# Design review: an antibody Fv against a SnoaL-like protein

The target is a SnoaL-like domain-containing protein from Gammaproteobacteria.

Target sequence: MQNIKQTVIAALKTLITDPLHEESKIAVFFSADYQQRVDGKLLDYNGFIRHMETLKLYTKRMSISLKSIVAENDTVFTHHSVNVEKKQGEKSEFEVFARFTVSSGKIIRCEELTRMINGLPGDSDLGSRR

Starting Fv: VH: EVQLVQSGAEVKKPGESLKISCKGSGYTFTSYYIGWVRQMPGKGLEWMGIILPRESATRYSPSFQGQVTISADKSITTAYLQWSSLKASDTAMYYCARVPISYSKSREILWGQGTLVTVSS VL: DIVMTQTPLSSPVTLGQPASISCRSSQSSLNGKGKIRLSWLQQRPGQPPRLLIYEASKRASGVPDRFSGSGAGTDFTLKISRVEAEDVGVYYCMQDVHLQFTFGGGTKVEIK

In silico complex, binder last:
Amino acid sequence: MQNIKQTVIAALKTLITDPLHEESKIAVFFSADYQQRVDGKLLDYNGFIRHMETLKLYTKRMSISLKSIVAENDTVFTHHSVNVEKKQGEKSEFEVFARFTVSSGKIIRCEELTRMINGLPGDSDLGSRR
Amino acid sequence: EVQLVQSGAEVKKPGESLKISCKGSGYTFTSYYIGWVRQMPGKGLEWMGIILPRESATRYSPSFQGQVTISADKSITTAYLQWSSLKASDTAMYYCARVPISYSKSREILWGQGTLVTVSS
Amino acid sequence: DIVMTQTPLSSPVTLGQPASISCRSSQSSLNGKGKIRLSWLQQRPGQPPRLLIYEASKRASGVPDRFSGSGAGTDFTLKISRVEAEDVGVYYCMQDVHLQFTFGGGTKVEIK
Repeated sequence: MQNIKQTVIAALKTLITDPLHEESKIAVFFSADYQQRVDGKLLDYNGFIRHMETLKLYTKRMSISLKSIVAENDTVFTHHSVNVEKKQGEKSEFEVFARFTVSSGKIIRCEELTRMINGLPGDSDLGSRR
Repeated sequence: EVQLVQSGAEVKKPGESLKISCKGSGYTFTSYYIGWVRQMPGKGLEWMGIILPRESATRYSPSFQGQVTISADKSITTAYLQWSSLKASDTAMYYCARVPISYSKSREILWGQGTLVTVSS
Repeated sequence: DIVMTQTPLSSPVTLGQPASISCRSSQSSLNGKGKIRLSWLQQRPGQPPRLLIYEASKRASGVPDRFSGSGAGTDFTLKISRVEAEDVGVYYCMQDVHLQFTFGGGTKVEIK
């Protein structure tokens, strides 16, 4: 229970705040069988890795503020915000509700709803952009 | 029909500049990477770099960093590969390739027909 | 820096017989399933490359079922169960890590 919360916290920090995309660091926390649904859009592990790689290609920094985290059995729920600054200077902020499923110490599934709080209208899909 | 159509063959001398093009059609240009690949005569394939046209973001292979410039013009759905000063060793076939951003449907890579560049004295 | 090593360099094959091409990646830590980012390309004489296999084992659209891919970790194989005249060309393995694509050196398949 406590270990799976820390797994998700560490995964989010690595995923969001590390300015370099390093799949080896992400693979510590995410299963090769990982699947996600973000605002109804599905990605498997490879899609997720490419999505994150693409985001970091054009973003200067991202940060996360964890508002709430709870766990039950193999499931972790978070309420957090993400701030994004593009290399071109544009900024956006997203409110995120996410459900993570953890198995054998790795995240195997994430289901997520995002809402842009601030930013350009064309960036409202940054978390699920394909 | 999804297509990548490249500019025609080029014959150049060492020291000249060159910009070759790759025009995408039949798809949303800004939703895919465009990559460039070199194939020297009788040799294999070499990755040169990639551009994401929506953000004008590039990443170069280390071997080609500083040797070429990759760019795109979203308004005419065209990517470019450019040399400021050609060398004889730049003689090769150059392919563009469309690479998906999302892997949800696979990594289906579509290739242009190639542009032959010949650099000789 | 990933190096992709293909063997053999040349594979002369009698029509209708099988061909097998191997690809080894220098990185031992491809994703734990190993199949996810490896592709096989076919380049017929005078033509651009075309995608045959993606994710190690999935056939691209329009690719005949005589082509199959397998492997995990660092070792991958492309098989042609019955070589046809149209299969002459050079075959490349390829993988994508951090938006860097690395190609094997190629294997020439030809009819003897």

All structures here are computed models, and all binding outcomes are predictions drawn from them rather than measurements.

## The central helix and the CDR-L1 edge

When H:P100W is applied, predicted binding weakens sharply. (H: and L: mark the binder's heavy and light chains, each numbered sequentially; target residues have no prefix.) This CDR-H3 proline only grazes R50, and with tryptophan the Fv cannot be placed reliably on the target. Proline restricts the backbone, so its value may lie in shaping the loop. The starting design remains the parent sequence.

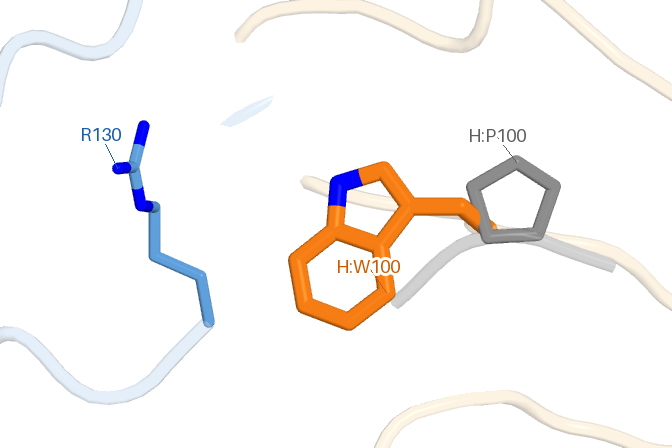
H:P100W laid onto the parent's pose near R130, with the old side chain gray, the new one orange and the target blue. Throughout, dashed lines are the polar contacts of just the one model drawn; some don't hold up in repeat predictions, and the text doesn't count them.

The binder is altered by H:Y33F and L:K33N. Its modeled grip tightens, and this mutant becomes the parent sequence. In CDR-H1, phenylalanine gives up tyrosine's hydrogen bond to T54 but still rests against that helix residue. In CDR-L1, asparagine keeps lysine's contact with A32 and adds Y45, while elsewhere H:A57 reaches Y58. A closer fit may outweigh the lost bond, though neither substitution can be credited alone.

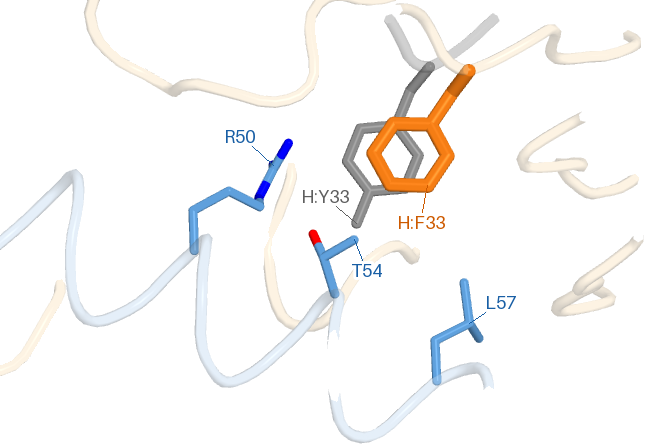
H:Y33F with target residues R50, T54 and L57.

In the models, H:F33Y with L:G32W appears to compromise binding severely, and both are dropped. No dependable binding position emerges. The first substitution restores a tyrosine that the starting design accommodated beside T54, so suspicion falls on the second. L:G32 has no lasting target contact, but CDR-L1 may need its small size or backbone freedom.

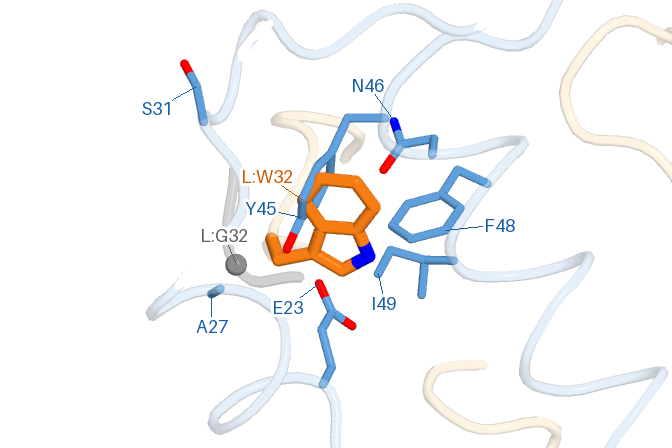
L:G32W laid onto the parent's pose, near E23, A27, Y45 and N46.

With H:S56N and H:A57M in CDR-H2, contact with the target is expected to weaken, so the parent sequence stands. H:N56 loses serine's faint touch on Q88. H:A57 lies against L57 and Y58, whereas methionine meets Q2, V28 and F29 in a different binding orientation. The longer side chain may not fit where alanine approaches the helix.

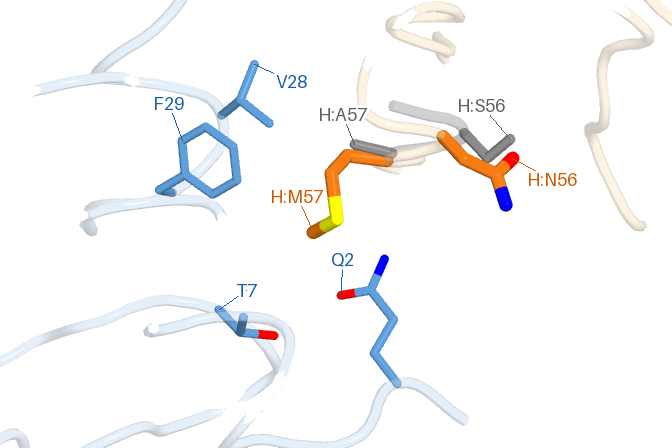
H:A57M and H:S56N, with the old binder laid onto the new pose, near Q2, T7, V28 and F29.

The next mutant carries H:P100Q and L:N33L. Its predicted grip is much looser, and it is set aside. In the parent sequence, the H:P100 backbone hydrogen-bonds to R50 and L:N33 touches A32 and Y45; the mutant gives no trustworthy complex to compare. This fits a structural role for the proline, although the leucine may contribute.

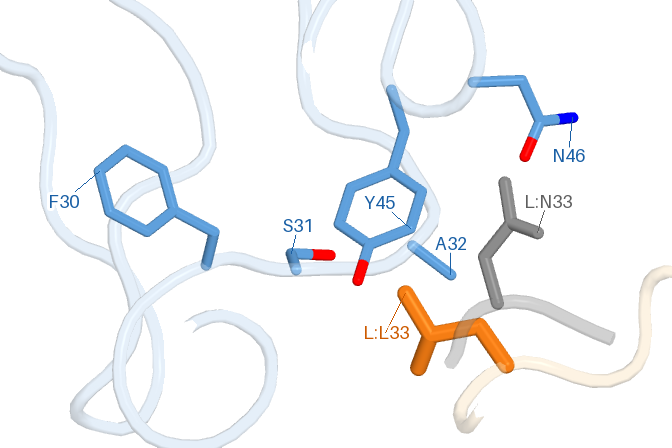
L:N33L with target residues F30, S31, A32, Y45 and N46.

## CDR-H2 and the surface around Y58 and R129

By prediction, H:R54G with H:R107P compromises binding, and neither is kept. Glycine removes a like-charge pairing with R129, but also the arginine's packing against it. Position H:107 has no steady target contact before or after, yet H:Y103 loses its packing against R50, and L:R37 moves close to that positive residue. Proline may be reshaping CDR-H3, and new light-chain contacts with Y45 and N46 apparently do not compensate.

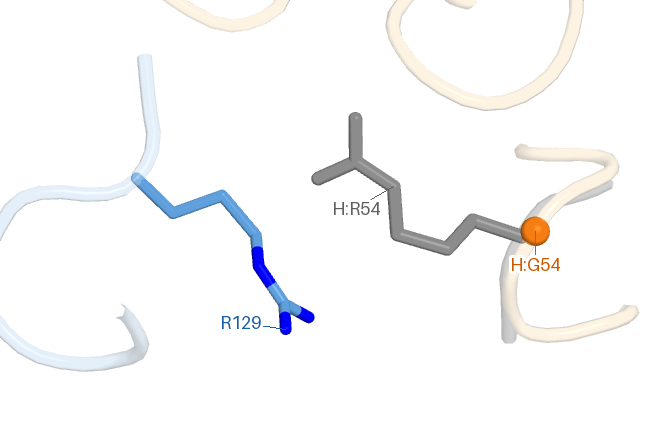
H:R54G with target residue R129.

When H:L52I and L:N31H are applied, computed binding weakens greatly, leaving the parent sequence in place. There, H:L52 leans on Y58, while L:N31 touches E23 and hydrogen-bonds to N46. Isoleucine branches closer to the backbone and histidine is bulkier than asparagine, so either could disturb the fit. The mutant's placement is too uncertain to tell.

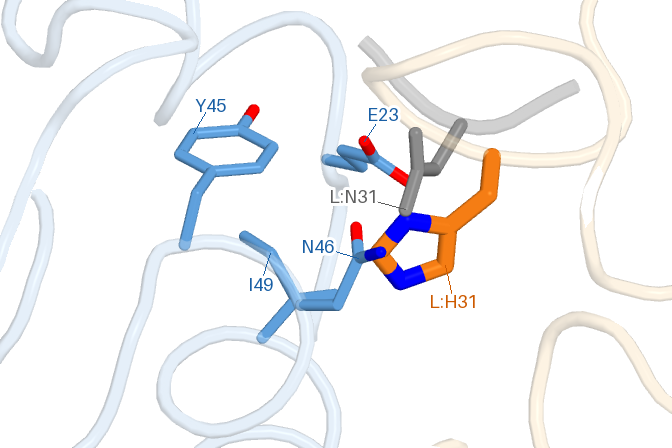
L:N31H with target residues E23, Y45, N46 and I49.

The binder is altered by H:E55W and H:I101Q. Its modeled hold loosens drastically, no reliable complex forms, and the pair is discarded. H:E55 normally lies against Y58, forms salt bridges with K86 and R129, and hydrogen-bonds through its backbone to Q88. H:I101 touches T54 and R130. Tryptophan cannot supply the salt bridges, and flexible glutamine may replace isoleucine's packing poorly.

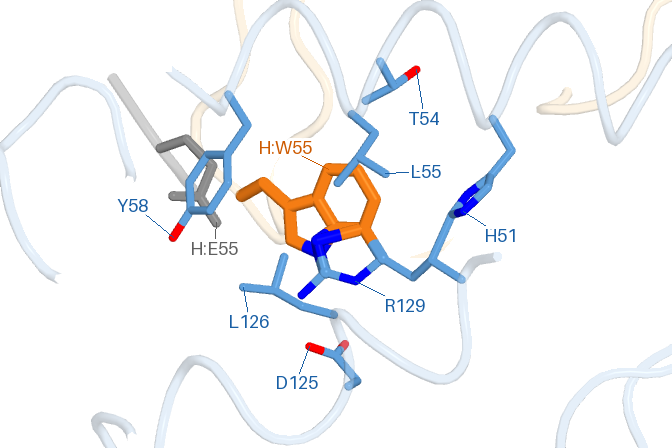
H:E55W with target residues including H51, Y58, D125 and R129.

In the models, H:E55W paired with L:N33V appears to compromise binding, and the parent sequence is retained. The Fv shifts, setting tryptophan against H51, T54, L55, Y58, D125 and L126, with a hydrogen bond to D125. Valine adds A27 and S31 to asparagine's contacts. This broader packing seems not to repay the lost salt bridges and the departure of H:L52 from Y58. Since tryptophan can be accommodated here, H:I101Q probably contributes to the previous mutant's larger loss.

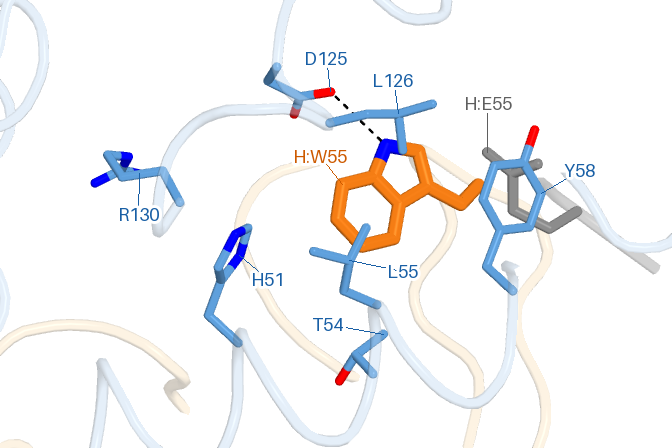
H:E55W with target residues including T54, L55, L126 and R130.

## The heavy-chain loops and the target's C-terminus

When H:S102D is applied, contact with the target is predicted to strengthen, and the mutant becomes the parent sequence. Serine only brushes R50, whereas aspartate lies against R130 and forms a salt bridge with it. An acid plausibly suits this arginine-rich patch. Other changes may share in the gain: H:R107 pairs with D44, L:R37 pairs with E53 and L:H98 reaches H21, although L:L99 loses a backbone hydrogen bond to E53.

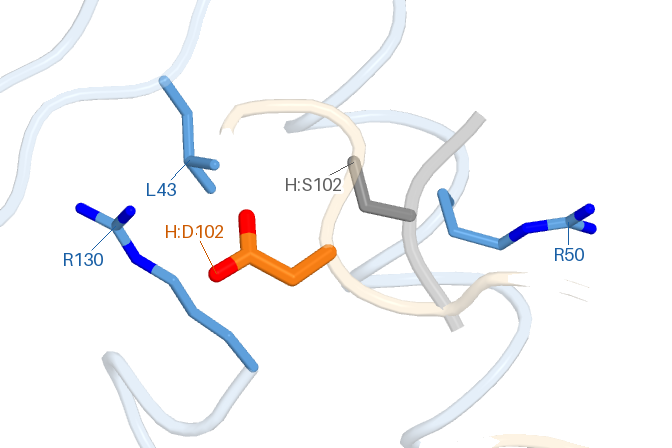
H:S102D with target residues L43, R50 and R130.

CDR-H2 is altered by H:L52V and H:E55F. The predicted grip is far looser, and neither substitution carries forward. Both original residues touch Y58, and the mutant has no well-defined position on the target. Phenylalanine cannot pair with the charges of K86 and R129, a likely cost, while valine's share is unresolved.

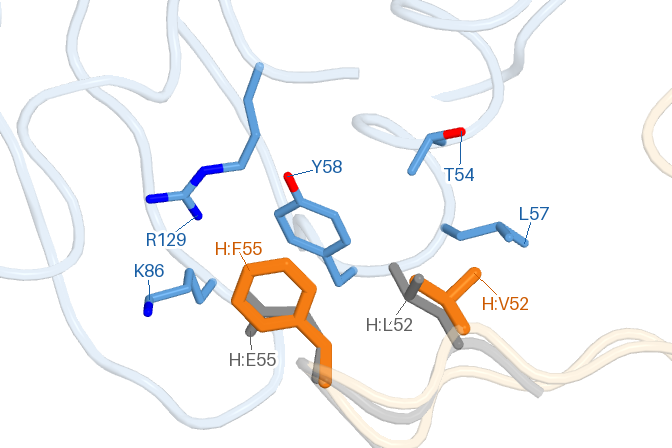
H:E55F and H:L52V with target residues T54, L57, Y58, K86 and R129.

As computed, H:I101T with L:G34A appears to boost binding, and both enter the parent sequence. Threonine trades isoleucine's packing against T54 and R130 for a hydrogen bond to the R130 backbone. L:A34, like the glycine before it, makes no lasting contact, but nearby L:L30 gains S24, and L:N31 gains A32 and a hydrogen bond to Y45. Alanine may steady CDR-L1, though the two effects cannot be separated. Meanwhile, H:D102 eases away from R130, and H:Y103 and H:S104 lose hydrogen bonds to R50 and R130, respectively.

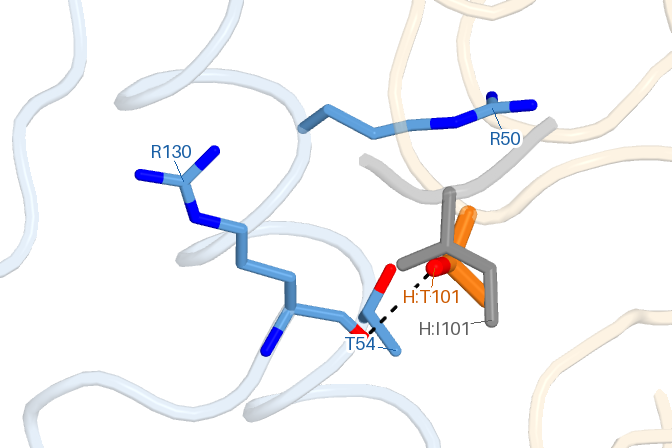
H:I101T with target residues R50, T54 and R130.

With H:E55M and L:I36Q, binding is expected to weaken, so both are left behind. Methionine preserves the packing against Y58 and K86 and avoids repulsion from D123, but forfeits the salt bridges to K86 and R129. In CDR-L1, glutamine keeps isoleucine's contact with N46 and adds a hydrogen bond. The missing negative charge is therefore the likelier cause.

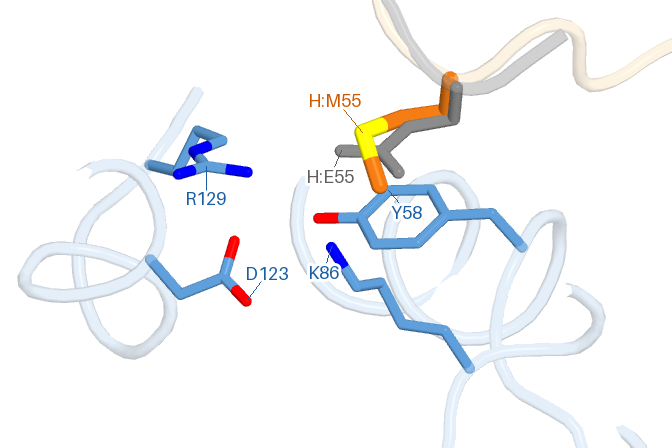
H:E55M with target residues Y58, K86, D123 and R129.

The binder is altered by H:P100L alone. Its modeled grip loosens greatly, and proline stays. The backbone hydrogen bond to R50 survives, so local contacts do not explain the loss. Over in CDR-L1, however, L:L30 leaves E23 and S24, and L:N31 leaves A32. Together with the tryptophan and glutamine mutants, this suggests that proline organizes the binding surface beyond its own loop.

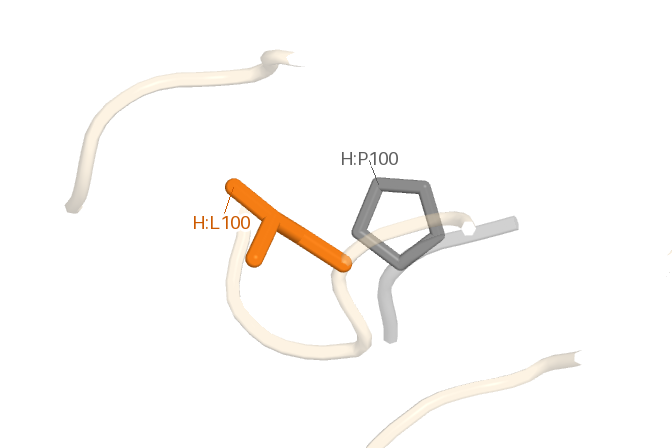
H:P100L, with no target residue close enough to be drawn.

## The E23 patch and the flanks of the central helix

In the models, L:L30G with L:N31K appears to be neutral, and the parent sequence is unchanged. Glycine reduces leucine's contact with E23 and S24 to a glancing touch on E23. Lysine loses asparagine's hydrogen bond to Y45 but still meets A32 and Y45, adds A27, and bonds to E23 through its backbone. L:N33 also exchanges a hydrogen bond to E23 for a backbone bond to N46. Gains and losses seem to cancel.

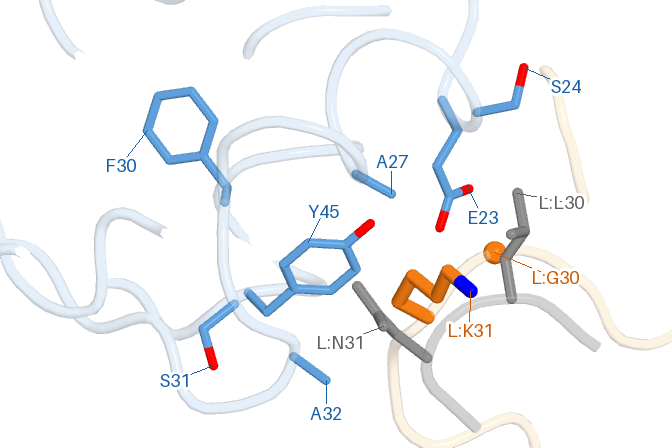
L:N31K and L:L30G with target residues including E23, S24, A27, A32 and Y45.

When H:L52V and H:D102G are applied, predicted binding persists about unchanged, and the pair is not adopted. Valine contacts T54 in place of Y58, and H:R54 gains a salt bridge to D125, while H:Y103 leaves N46 and R50 to bond with Q36. H:D102 only skims G47, R50 and R130 in this parent sequence, which may explain why glycine, with similarly faint contacts, is tolerated. Valine's acceptability here also points toward H:E55F as the main liability in their earlier pairing.

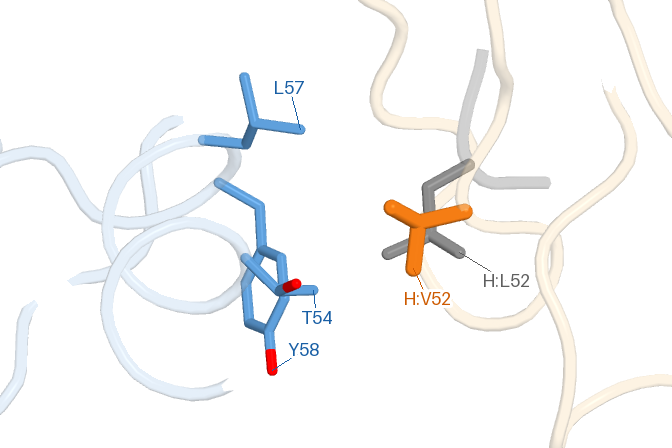
H:L52V with target residues T54, L57 and Y58.

The binder is altered by H:R54E and H:T101L. Its computed grip stays much as it was, and the parent sequence is kept. Glutamate removes the repulsion from R129 but finds no steady partner. Leucine replaces threonine's hydrogen bond to R130 with packing and adds a backbone bond to R50. Elsewhere, L:L99 gains contact with R50 while L:H98 loses its hydrogen bonds to E53, apparently an even trade.

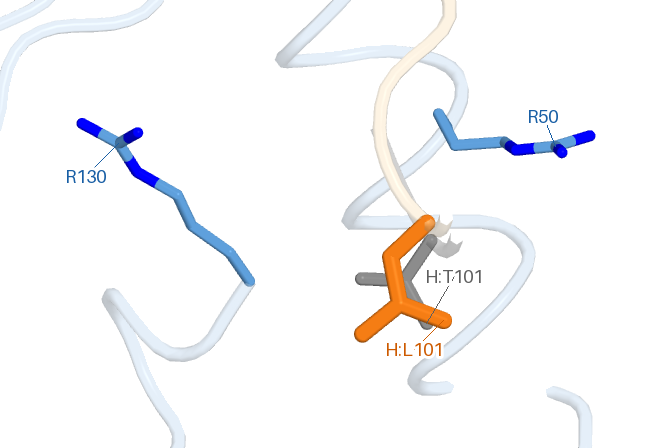
H:T101L with target residues R50 and R130.

## The interface as a whole

The best design in the series carries H:Y33F, H:I101T, H:S102D, L:K33N and L:G34A, and ranks far above the start in predicted binding.

Its sequence: VH: EVQLVQSGAEVKKPGESLKISCKGSGYTFTSYFIGWVRQMPGKGLEWMGIILPRESATRYSPSFQGQVTISADKSITTAYLQWSSLKASDTAMYYCARVPTDYSKSREILWGQGTLVTVSS VL: DIVMTQTPLSSPVTLGQPASISCRSSQSSLNGNAKIRLSWLQQRPGQPPRLLIYEASKRASGVPDRFSGSGAGTDFTLKISRVEAEDVGVYYCMQDVHLQFTFGGGTKVEIK

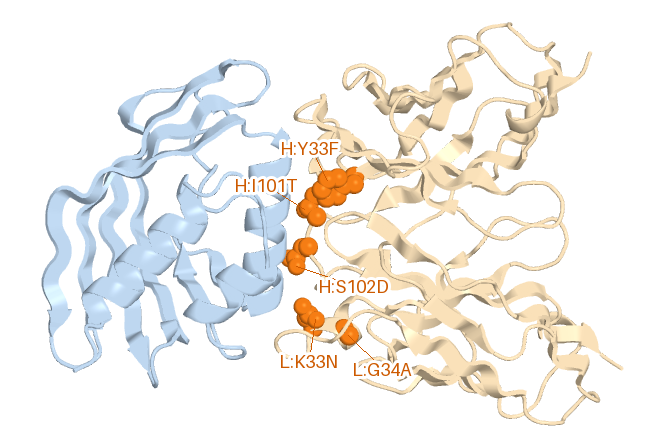
The whole final complex, with the target pale blue, the binder pale orange and side chains that differ from the start as orange spheres.

The predictions favor aromatic and aliphatic side chains along the target's central helix: H:F33 at T54 and L57, H:L52 and a small H:A57 at Y58, H:Y103 and L:I36 at N46, and L:L99 at E53 and L57. Polar partners complete that surface, with L:D96 pairing with R50 and L:H98 bonding to E53. At the light-chain edge, L:N33 and L:R37 engage E23, and L:N31 bonds to Y45.

They also favor an acid at H:55, facing K86 and R129, and proline at H:100. Threonine or an aliphatic residue can serve at H:101. Aspartate at H:102 helps when it reaches R130, but seems dispensable once that contact fades. Positions H:52, H:54, L:30 and L:31 accept some paired substitutions without a predicted gain.

The models argue most consistently against replacing H:P100 or trading the charge of H:E55 for hydrophobic bulk, even when contacts multiply. Large side chains at L:32 and H:57, and glutamine at H:101, also look unfavorable, though that evidence comes only from paired substitutions.